# Exploring a minibinder's interface with a Microviridae nonstructural protein

The surface covered by this binder, on a nonstructural protein from Microviridae sp., consisted mainly of strands bearing aromatic and aliphatic side chains, bordered by charged residues, most of them acidic.

Target sequence: MKQEENYKIMFSLYDNVSELYEAPFVDINKGTALRRIQDLMQSNPTSPYAKFPDNFVLTSVGLWNDKTGYIFCDKAEPVMELNQIAQKE

Starting minibinder, 67 residues: SRRFNLGMNADEMILIFKRLIESNDAEGARDFAAAAIEELPENPDDPELREAVHTILSLYKRWLLSQ

Computed backbone of the complex, before any changes:
């Protein structure tokens, strides 16, 4: 049986105040992750992400293979601060 | 140094993978990363292979982020 292997990037929001990483999520690329966070902030203006975007950093923490369930983790690396993701007005 | 099922040693695996991402061969990079991971269960006590696979997957993550 031939398997197709698909890797997605694992991301997490790092909270500078609590000094904790939130539960990770996966997206196919950086652009999709940025759009997801931007949409979340726009749709939920009362959320901590929208109210305090300076406190959060989108980070990359690994890879996820959705065909095999393989998890790779490496050093968390910052991708973009949430204040940079906020929709301009 | 030891050659794996891919017919290359750990250093050669890293070099080939770097060439794949440098040439923007997305399908090749995906397939090579998968093949490299498949070497791990065949060689469970090989720290050089584990380090090479870690290096390849770190490079792959960074390359995917740059796309």
């Amino acid at each position: 049986m031939k398997q197709e292997e698909n890797y997605k990037i694992m991301f997490s929001l790092y909270d500078n105040v609590s000094e904790l990483y939130e539960a990770p999520f996966v997206d196919i690329n950086k652009g999709t992750a940025l759009r997801r966070i931007q949409d979340l902030m726009q749709s939920n203006p009362t959320s901590p992400y929208a109210k305090f975007p300076d406190n959060f950093v989108l980070t990359s923490v690994g890879l996820w293979n959705d065909k095999t369930g393989y998890i790779f983790c490496d050093k968390a690396e910052p991708v973009m601060e949430l204040n940079q993701i906020a929709q301009k007005e | 140094s030891r050659r794996f099922n891919l017919g290359m040693n750990a250093d050669e695996m890293i070099l080939i993978f770097k060439r794949l991402i440098e040439s923007n061969d997305a399908e090749g990079a995906r397939d090579f990363a998968a093949a490299a991971i498949e070497e791990l269960p065949e060689n469970p006590d090989d720290p050089e292979l584990r380090e090479a696979v870690h290096t390849i997957l770190s490079l792959y993550k960074r390359w995917l982020l740059s796309q």

All structures and binding effects described here were computed, not measured.

Initially, the binder's third helix lay across target Ile9, Leu63 and Phe72 and reached Asp74 and Glu77, while its second helix met target Tyr7 and Tyr70. A script made each mutant from the baseline, meaning the best design so far.

## L40I+L64D

Binder Leu40 grazed target Tyr70, and binder Leu64 rested on target Ile9. The mutant was predicted to lose much of its affinity. It could not be placed reliably, but pressing a carboxylate against a hydrocarbon side chain was a plausible cost.

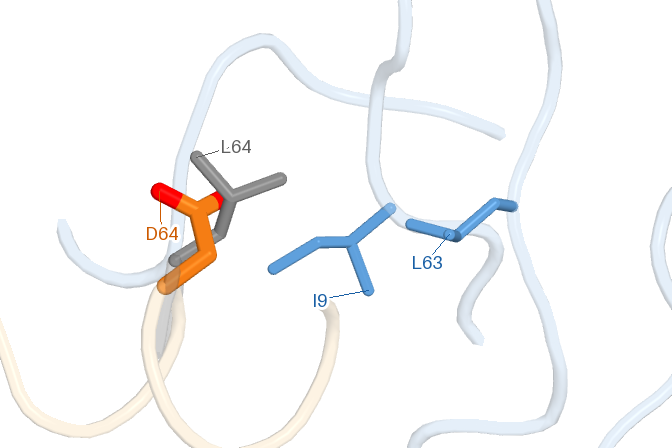
L64D near target Ile9 and Leu63, with the old side chain gray, the new one orange and target residues blue. Throughout, dashed lines are the polar contacts of just the one model drawn; the text follows the consensus of the predictions, so the two can differ.

## L57I+L65F

Binder Leu57 touched target Leu63, Tyr70 and Phe72, while binder Leu65 met target Ile9, Phe11 and Ser60. Computed affinity turned out far lower. No dependable arrangement emerged; earlier branching at 57 or a bulky ring at 65 may have spoiled the fit.

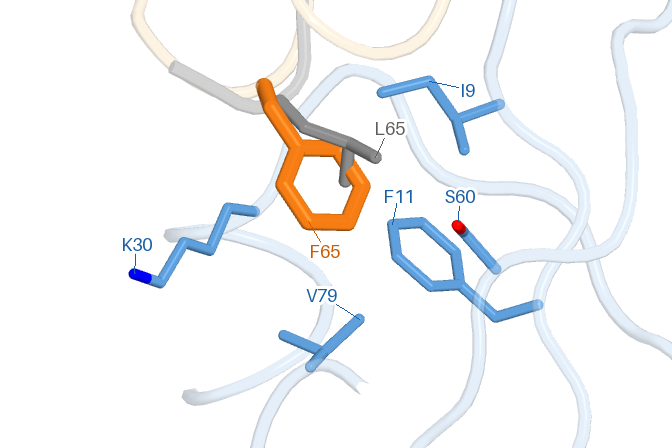
L65F beside target Ile9, Phe11 and Ser60.

## H54R+L65V

Binder His54 lay against target Phe72 and Asp74, and binder Leu65 against target Ile9, Phe11 and Ser60. What these replacements did to predicted binding was improve it, and both entered the baseline.

Arg54 kept the Phe72 contact, and Val65 touched target Ile9 and Val79. Binder Ser58 now reached Phe72, and binder Lys61 added hydrogen bonds to the target backbone at Ser60 and Lys75. The helix may have seated better, though neither replacement could be credited alone.

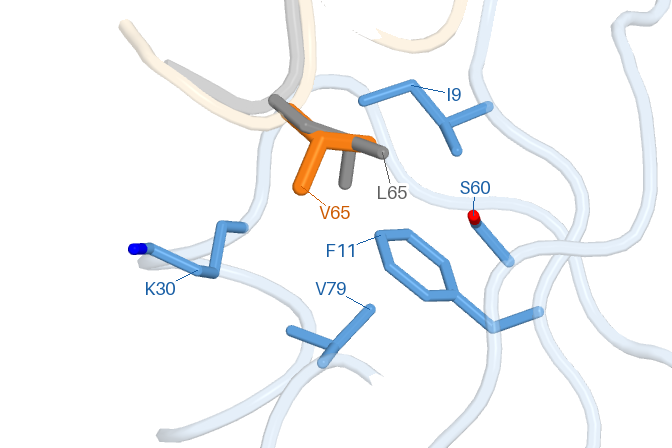
L65V among target Ile9, Phe11 and Val79.

## L40Y+R62K

Binder Leu40 had no lasting contact, while binder Arg62 formed a salt bridge with target Glu77, near the like-charged Lys75. The mutant was predicted to keep about the same affinity, so the baseline stood. Tyr40 only brushed target Tyr70, and Lys62 preserved the bridge, suggesting that either positive side chain could serve.

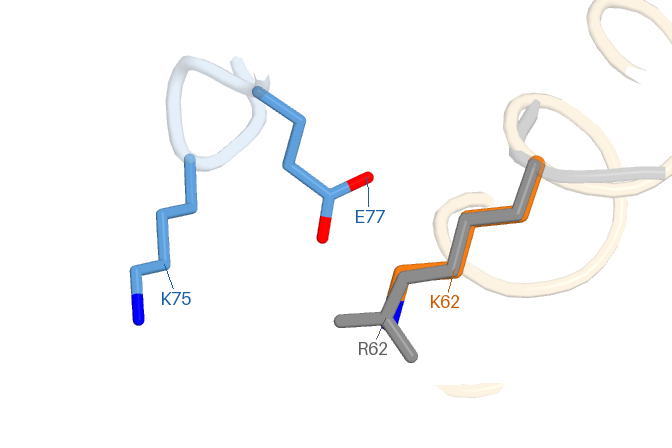
R62K beside target Lys75 and Glu77.

## A34Y+L64F

Binder Ala34 skimmed target Tyr7, and binder Leu64 leaned on target Ile9. Modelled affinity turned out much lower. With no reliable placement, contacts offered no explanation, although either new ring might have been too large for its site.

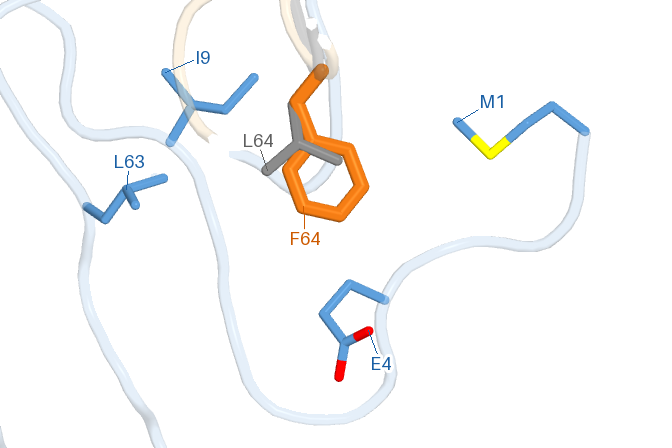
L64F near target Ile9 and Leu63.

## A34G+K61E

Binder Ala34 lightly touched target Tyr7. Binder Lys61 lay across target Ser60, Gly62 and Leu63, hydrogen-bonded to Ser60 and the Lys75 backbone, and paired with Asp74 and Glu77. The predicted effect was a sharp reduction in binding.

Glu61 made hydrogen bonds to target Ser60 and Gly62 but lost the salt bridges, and binder Arg54 took up Asp74. Charge repulsion probably hurt, and the flexible glycine may also have loosened the second helix.

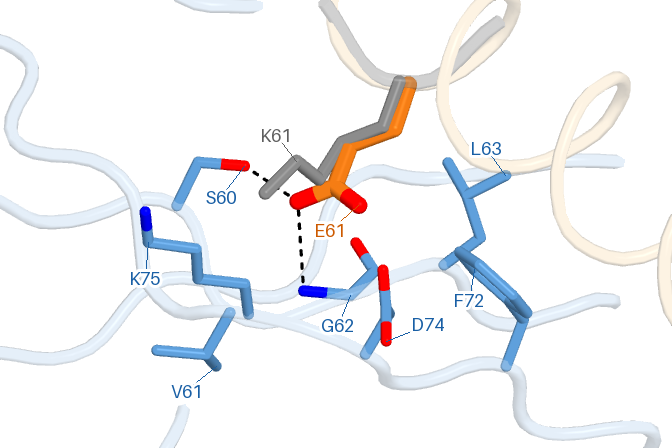
K61E with target Ser60, Gly62 and Asp74.

## L57H+L64I

Binder Leu57 sat against target Leu63, Tyr70 and Phe72, and binder Leu64 against target Ile9. This mutant was predicted to lose affinity. Both new residues kept those partners, and His57 added a hydrogen bond to target Tyr7, but binder Ile37 left Tyr7 and binder Ser58 stopped leaning on Phe72. The new bond may not have repaid the cost of burying a polar ring.

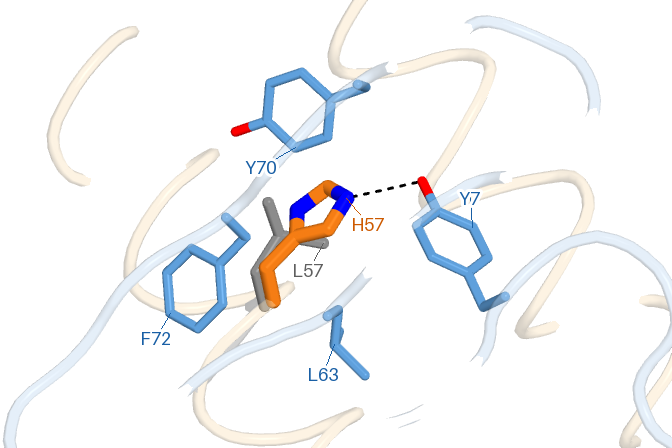
L57H among target Tyr7, Leu63, Tyr70 and Phe72.

## L40I+K61E

Binder Leu40 lacked a persistent partner, whereas binder Lys61 bridged target Asp74 and Glu77. Computed affinity came out far lower. Ile40 stayed clear of the target, and Glu61 again lost the salt bridges. A large loss alongside a different companion replacement strengthened the case against reversing this charge.

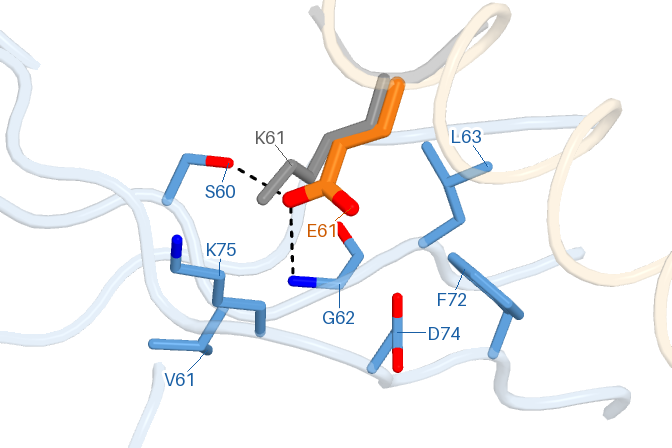
K61E near target Ser60, Asp74 and Lys75.

## I37V+P41A

In the binder's second helix, Ile37 touched target Tyr7 and Tyr70, while Pro41 had no regular contact. The replacements improved predicted binding, and both were carried forward.

Val37 kept only Tyr70, and Ala41 gained no partner, so the contacts did not explain the gain. Alanine generally suits a helix better than proline, which lacks a backbone amide hydrogen, but that possible benefit was not tested separately.

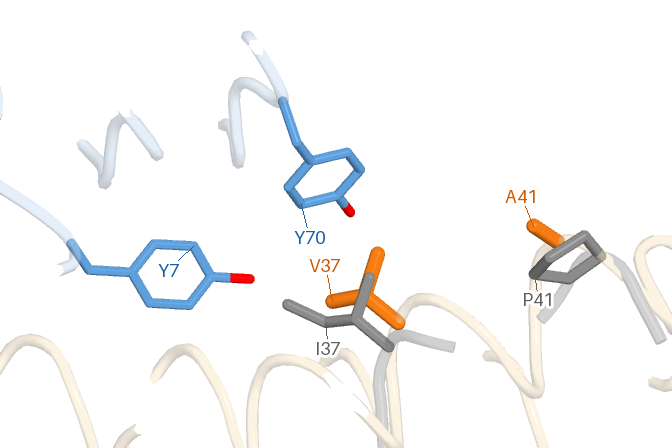
I37V and P41A with target Tyr7 and Tyr70.

## A34D+V37I

Binder Ala34 only just reached target Tyr7, and binder Val37 rested on target Tyr70. The mutant was predicted to gain affinity and became the baseline, with isoleucine restored at 37 and Ala41 retained.

Asp34 lay against Tyr7 and hydrogen-bonded to it. Binder Arg30, Ala33 and Ile37 also closed around that tyrosine, although binder Leu57 lost target Leu63. Tyrosine offers both a hydroxyl and a broad ring, so a hydrogen-bond acceptor with nonpolar neighbors plausibly suited it.

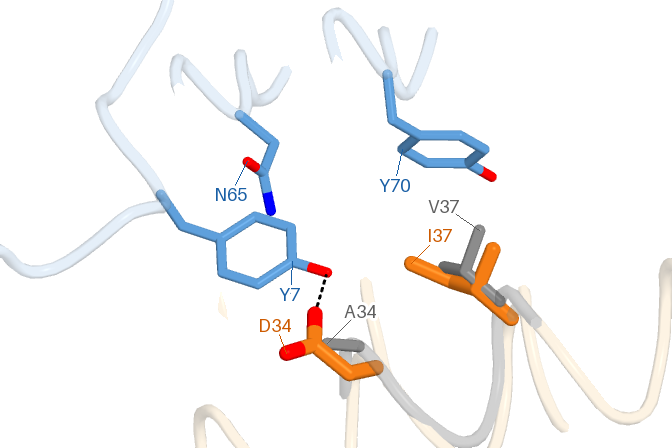
A34D and V37I beside target Tyr7, Asn65 and Tyr70.

## S58T+Y60F

Binder Ser58 touched target Phe72 and hydrogen-bonded to Asp74; binder Tyr60 covered target Tyr7 and Leu63. Predicted affinity turned out essentially unchanged, and neither replacement was kept.

Phe60 held the same partners, suggesting that the hydroxyl was dispensable. Thr58 made only glancing contacts, a loss perhaps offset by a new salt bridge from binder Arg54 to target Asp74.

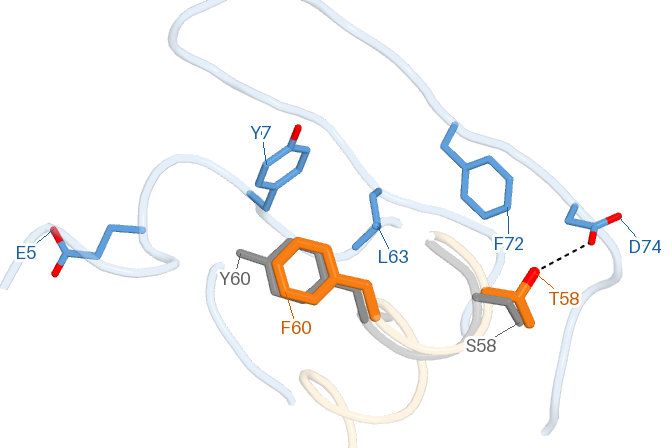
S58T and Y60F with target Tyr7, Leu63, Phe72 and Asp74.

## R54K+L57V

Binder Arg54 and Leu57 both leaned on target Phe72, with Leu57 also reaching target Tyr70. The modelled effect was reduced binding. Lys54 found no stable partner, Val57 retained only Phe72, and binder Ile37 shifted from Tyr70 to Phe72. The smaller side chains probably covered this aromatic patch less fully.

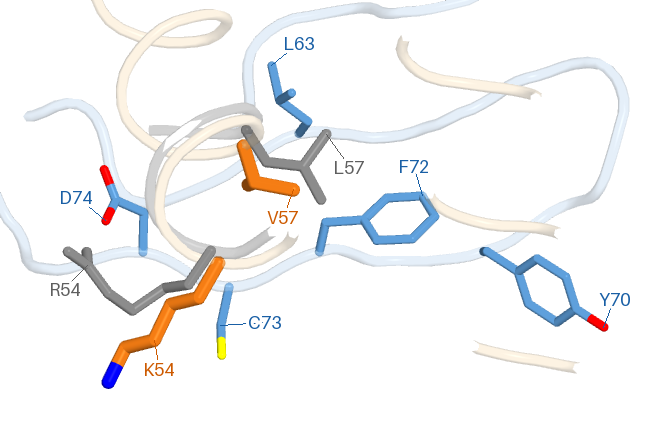
R54K and L57V near target Tyr70 and Phe72.

## D34M+L64K

Binder Asp34 hydrogen-bonded to target Tyr7, and binder Leu64 met target Ile9. This mutant was predicted to suffer a large loss of affinity.

Lys64 kept Ile9, reached Tyr7 and formed a salt bridge with target Glu5. However, Met34 lost the hydrogen bond, and binder Arg30, Ala33 and Ile37 all left Tyr7. The added ion pair apparently could not compensate for that disruption, or for a charge beside Ile9.

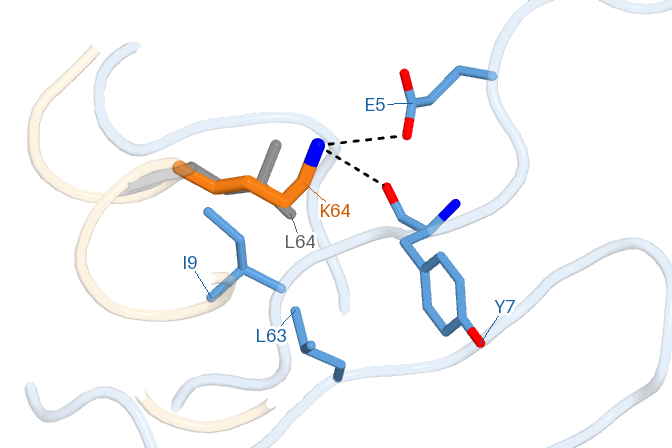
L64K among target Glu5, Tyr7 and Ile9.

## D34Y+R62K

Binder Asp34 engaged target Tyr7, while binder Arg62 paired with target Glu77. Computed affinity proved far lower. Lys62 kept the salt bridge, but Tyr34 settled against target Glu5, and binder Arg30 and Ala33 lost Tyr7. Because an earlier mutant containing R62K had changed little, D34Y was the likelier cause.

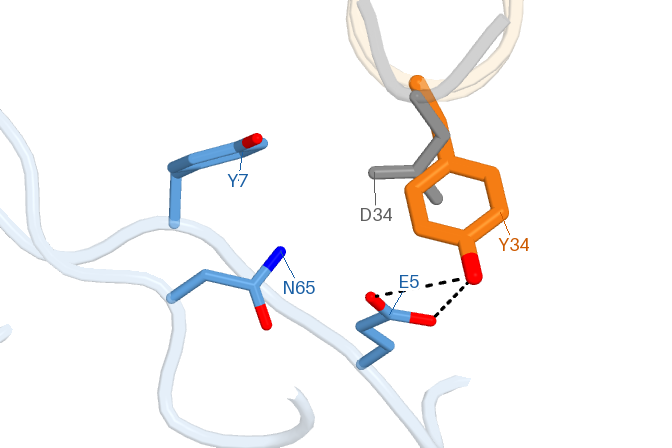
D34Y beside target Glu5, Tyr7 and Asn65.

## L57G+K61R

Binder Leu57 covered target Tyr70 and Phe72, and binder Lys61 linked target Ser60, Asp74 and Glu77. What the pair did to predicted binding was weaken it.

Arg61 preserved the hydrogen bonds but not the salt bridges. Gly57 scarcely reached the target, while binder Ala33, Ile37 and Val53 met Phe72, perhaps partly filling the gap. Lost packing, lost ion pairs or both could have been responsible.

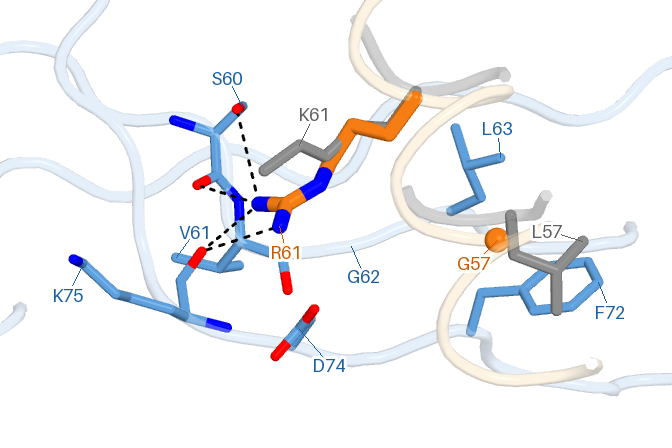
L57G and K61R with target Ser60, Leu63, Phe72 and Asp74.

## L57V+V65Q

Binder Leu57 touched target Tyr70 and Phe72, and binder Val65 nestled among target Ile9, Lys30 and Val79. The mutant was predicted to lose a great deal of affinity.

Gln65 hydrogen-bonded to target Ser60 and, through its backbone, to Lys30, but gave up Val79. Binder Val57 and Ile37 both missed Tyr70. The drop exceeded that of the other L57V mutant, hinting that glutamine poorly replaced valine's compact nonpolar fit.

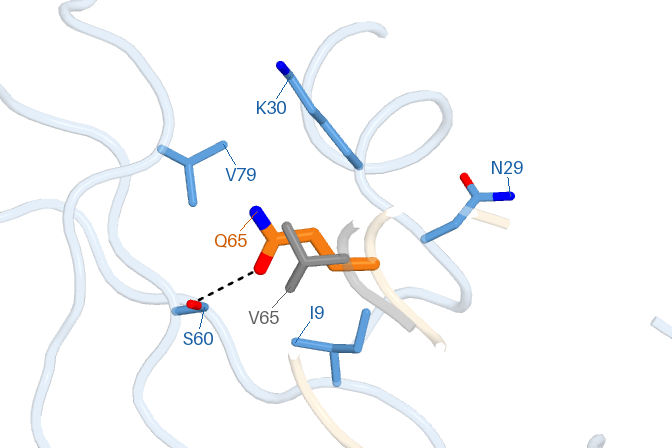
V65Q among target Ile9, Lys30, Ser60 and Val79.

## S58R+K61S

Binder Ser58 hydrogen-bonded to target Asp74, beside binder Lys61 and its network with target Ser60, Asp74, Lys75 and Glu77. Modelled affinity turned out much lower. Ser61 touched only target Leu63, although binder Arg58 and Arg54 both paired with Asp74. Nearby positive charge seemingly could not substitute for the lysine's reach and placement.

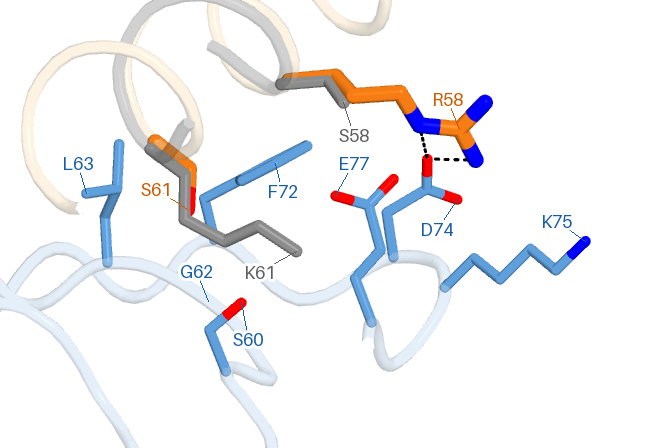
S58R and K61S near target Ser60, Leu63, Asp74 and Glu77.

## D34K+L64F

Binder Asp34 bonded to target Tyr7, and binder Leu64 rested on target Ile9. The computed effect was a steep fall in binding. Phe64 spread across target Tyr7, Ile9 and Leu63, but Lys34 had no lasting partner, and binder Arg30 and Ala33 again left Tyr7. That loss probably mattered, though the ring's bulk may have contributed.

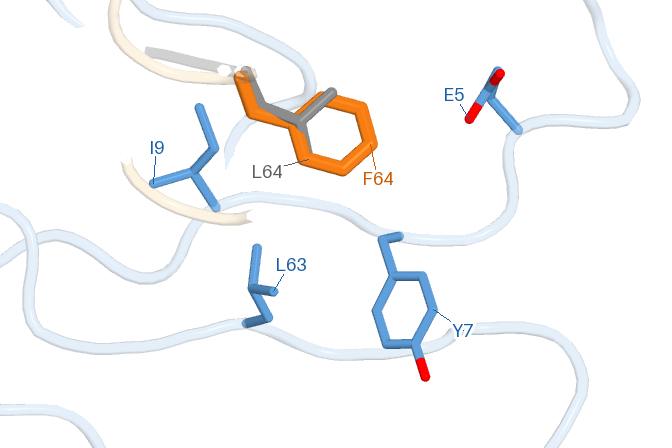
L64F with target Tyr7, Ile9 and Leu63.

## The resulting design

The best design was the baseline established by A34D+V37I. It differed from the start by A34D+P41A+H54R+L65V and was predicted to bind far better, with a confidently modelled interface.

Final sequence: SRRFNLGMNADEMILIFKRLIESNDAEGARDFADAAIEELAENPDDPELREAVRTILSLYKRWLVSQ

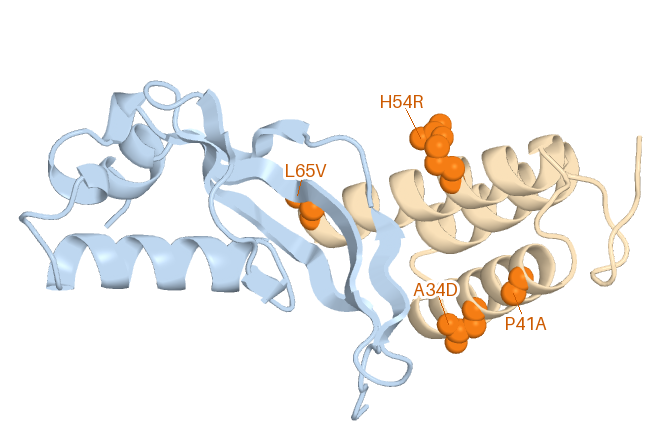
The whole final complex, with the target pale blue, the binder pale orange and side chains that differ from the start as orange spheres.

## What this target wants from a binder

The predictions favored lysine at binder position 61, where it could hydrogen-bond to the target backbone while pairing with target Asp74 and Glu77. They also favored aspartate at 34, joining binder Arg30, Ala33 and Ile37 around target Tyr7. Leucine at 57 and arginine at 54 covered the target's Tyr70 and Phe72 patch, while leucine at 64 and valine at 65 gave an aliphatic fit around target Ile9.

Elsewhere on the binder, position 60 appeared to accept tyrosine or phenylalanine, 58 serine or threonine, and 62 arginine or lysine. Alanine at 41 may have supported the helix without touching the target.

The predictions argued against an acidic or short residue at 61, bulky or positive residues at 34, and smaller, polar or beta-branched residues at 57. Mutants with charges or rings at 64, or phenylalanine or glutamine at 65, also fared poorly. Because replacements came in pairs, these individual preferences remained inferences. Across the mutants, an extra hydrogen bond or salt bridge seldom rescued predicted binding once established packing was lost.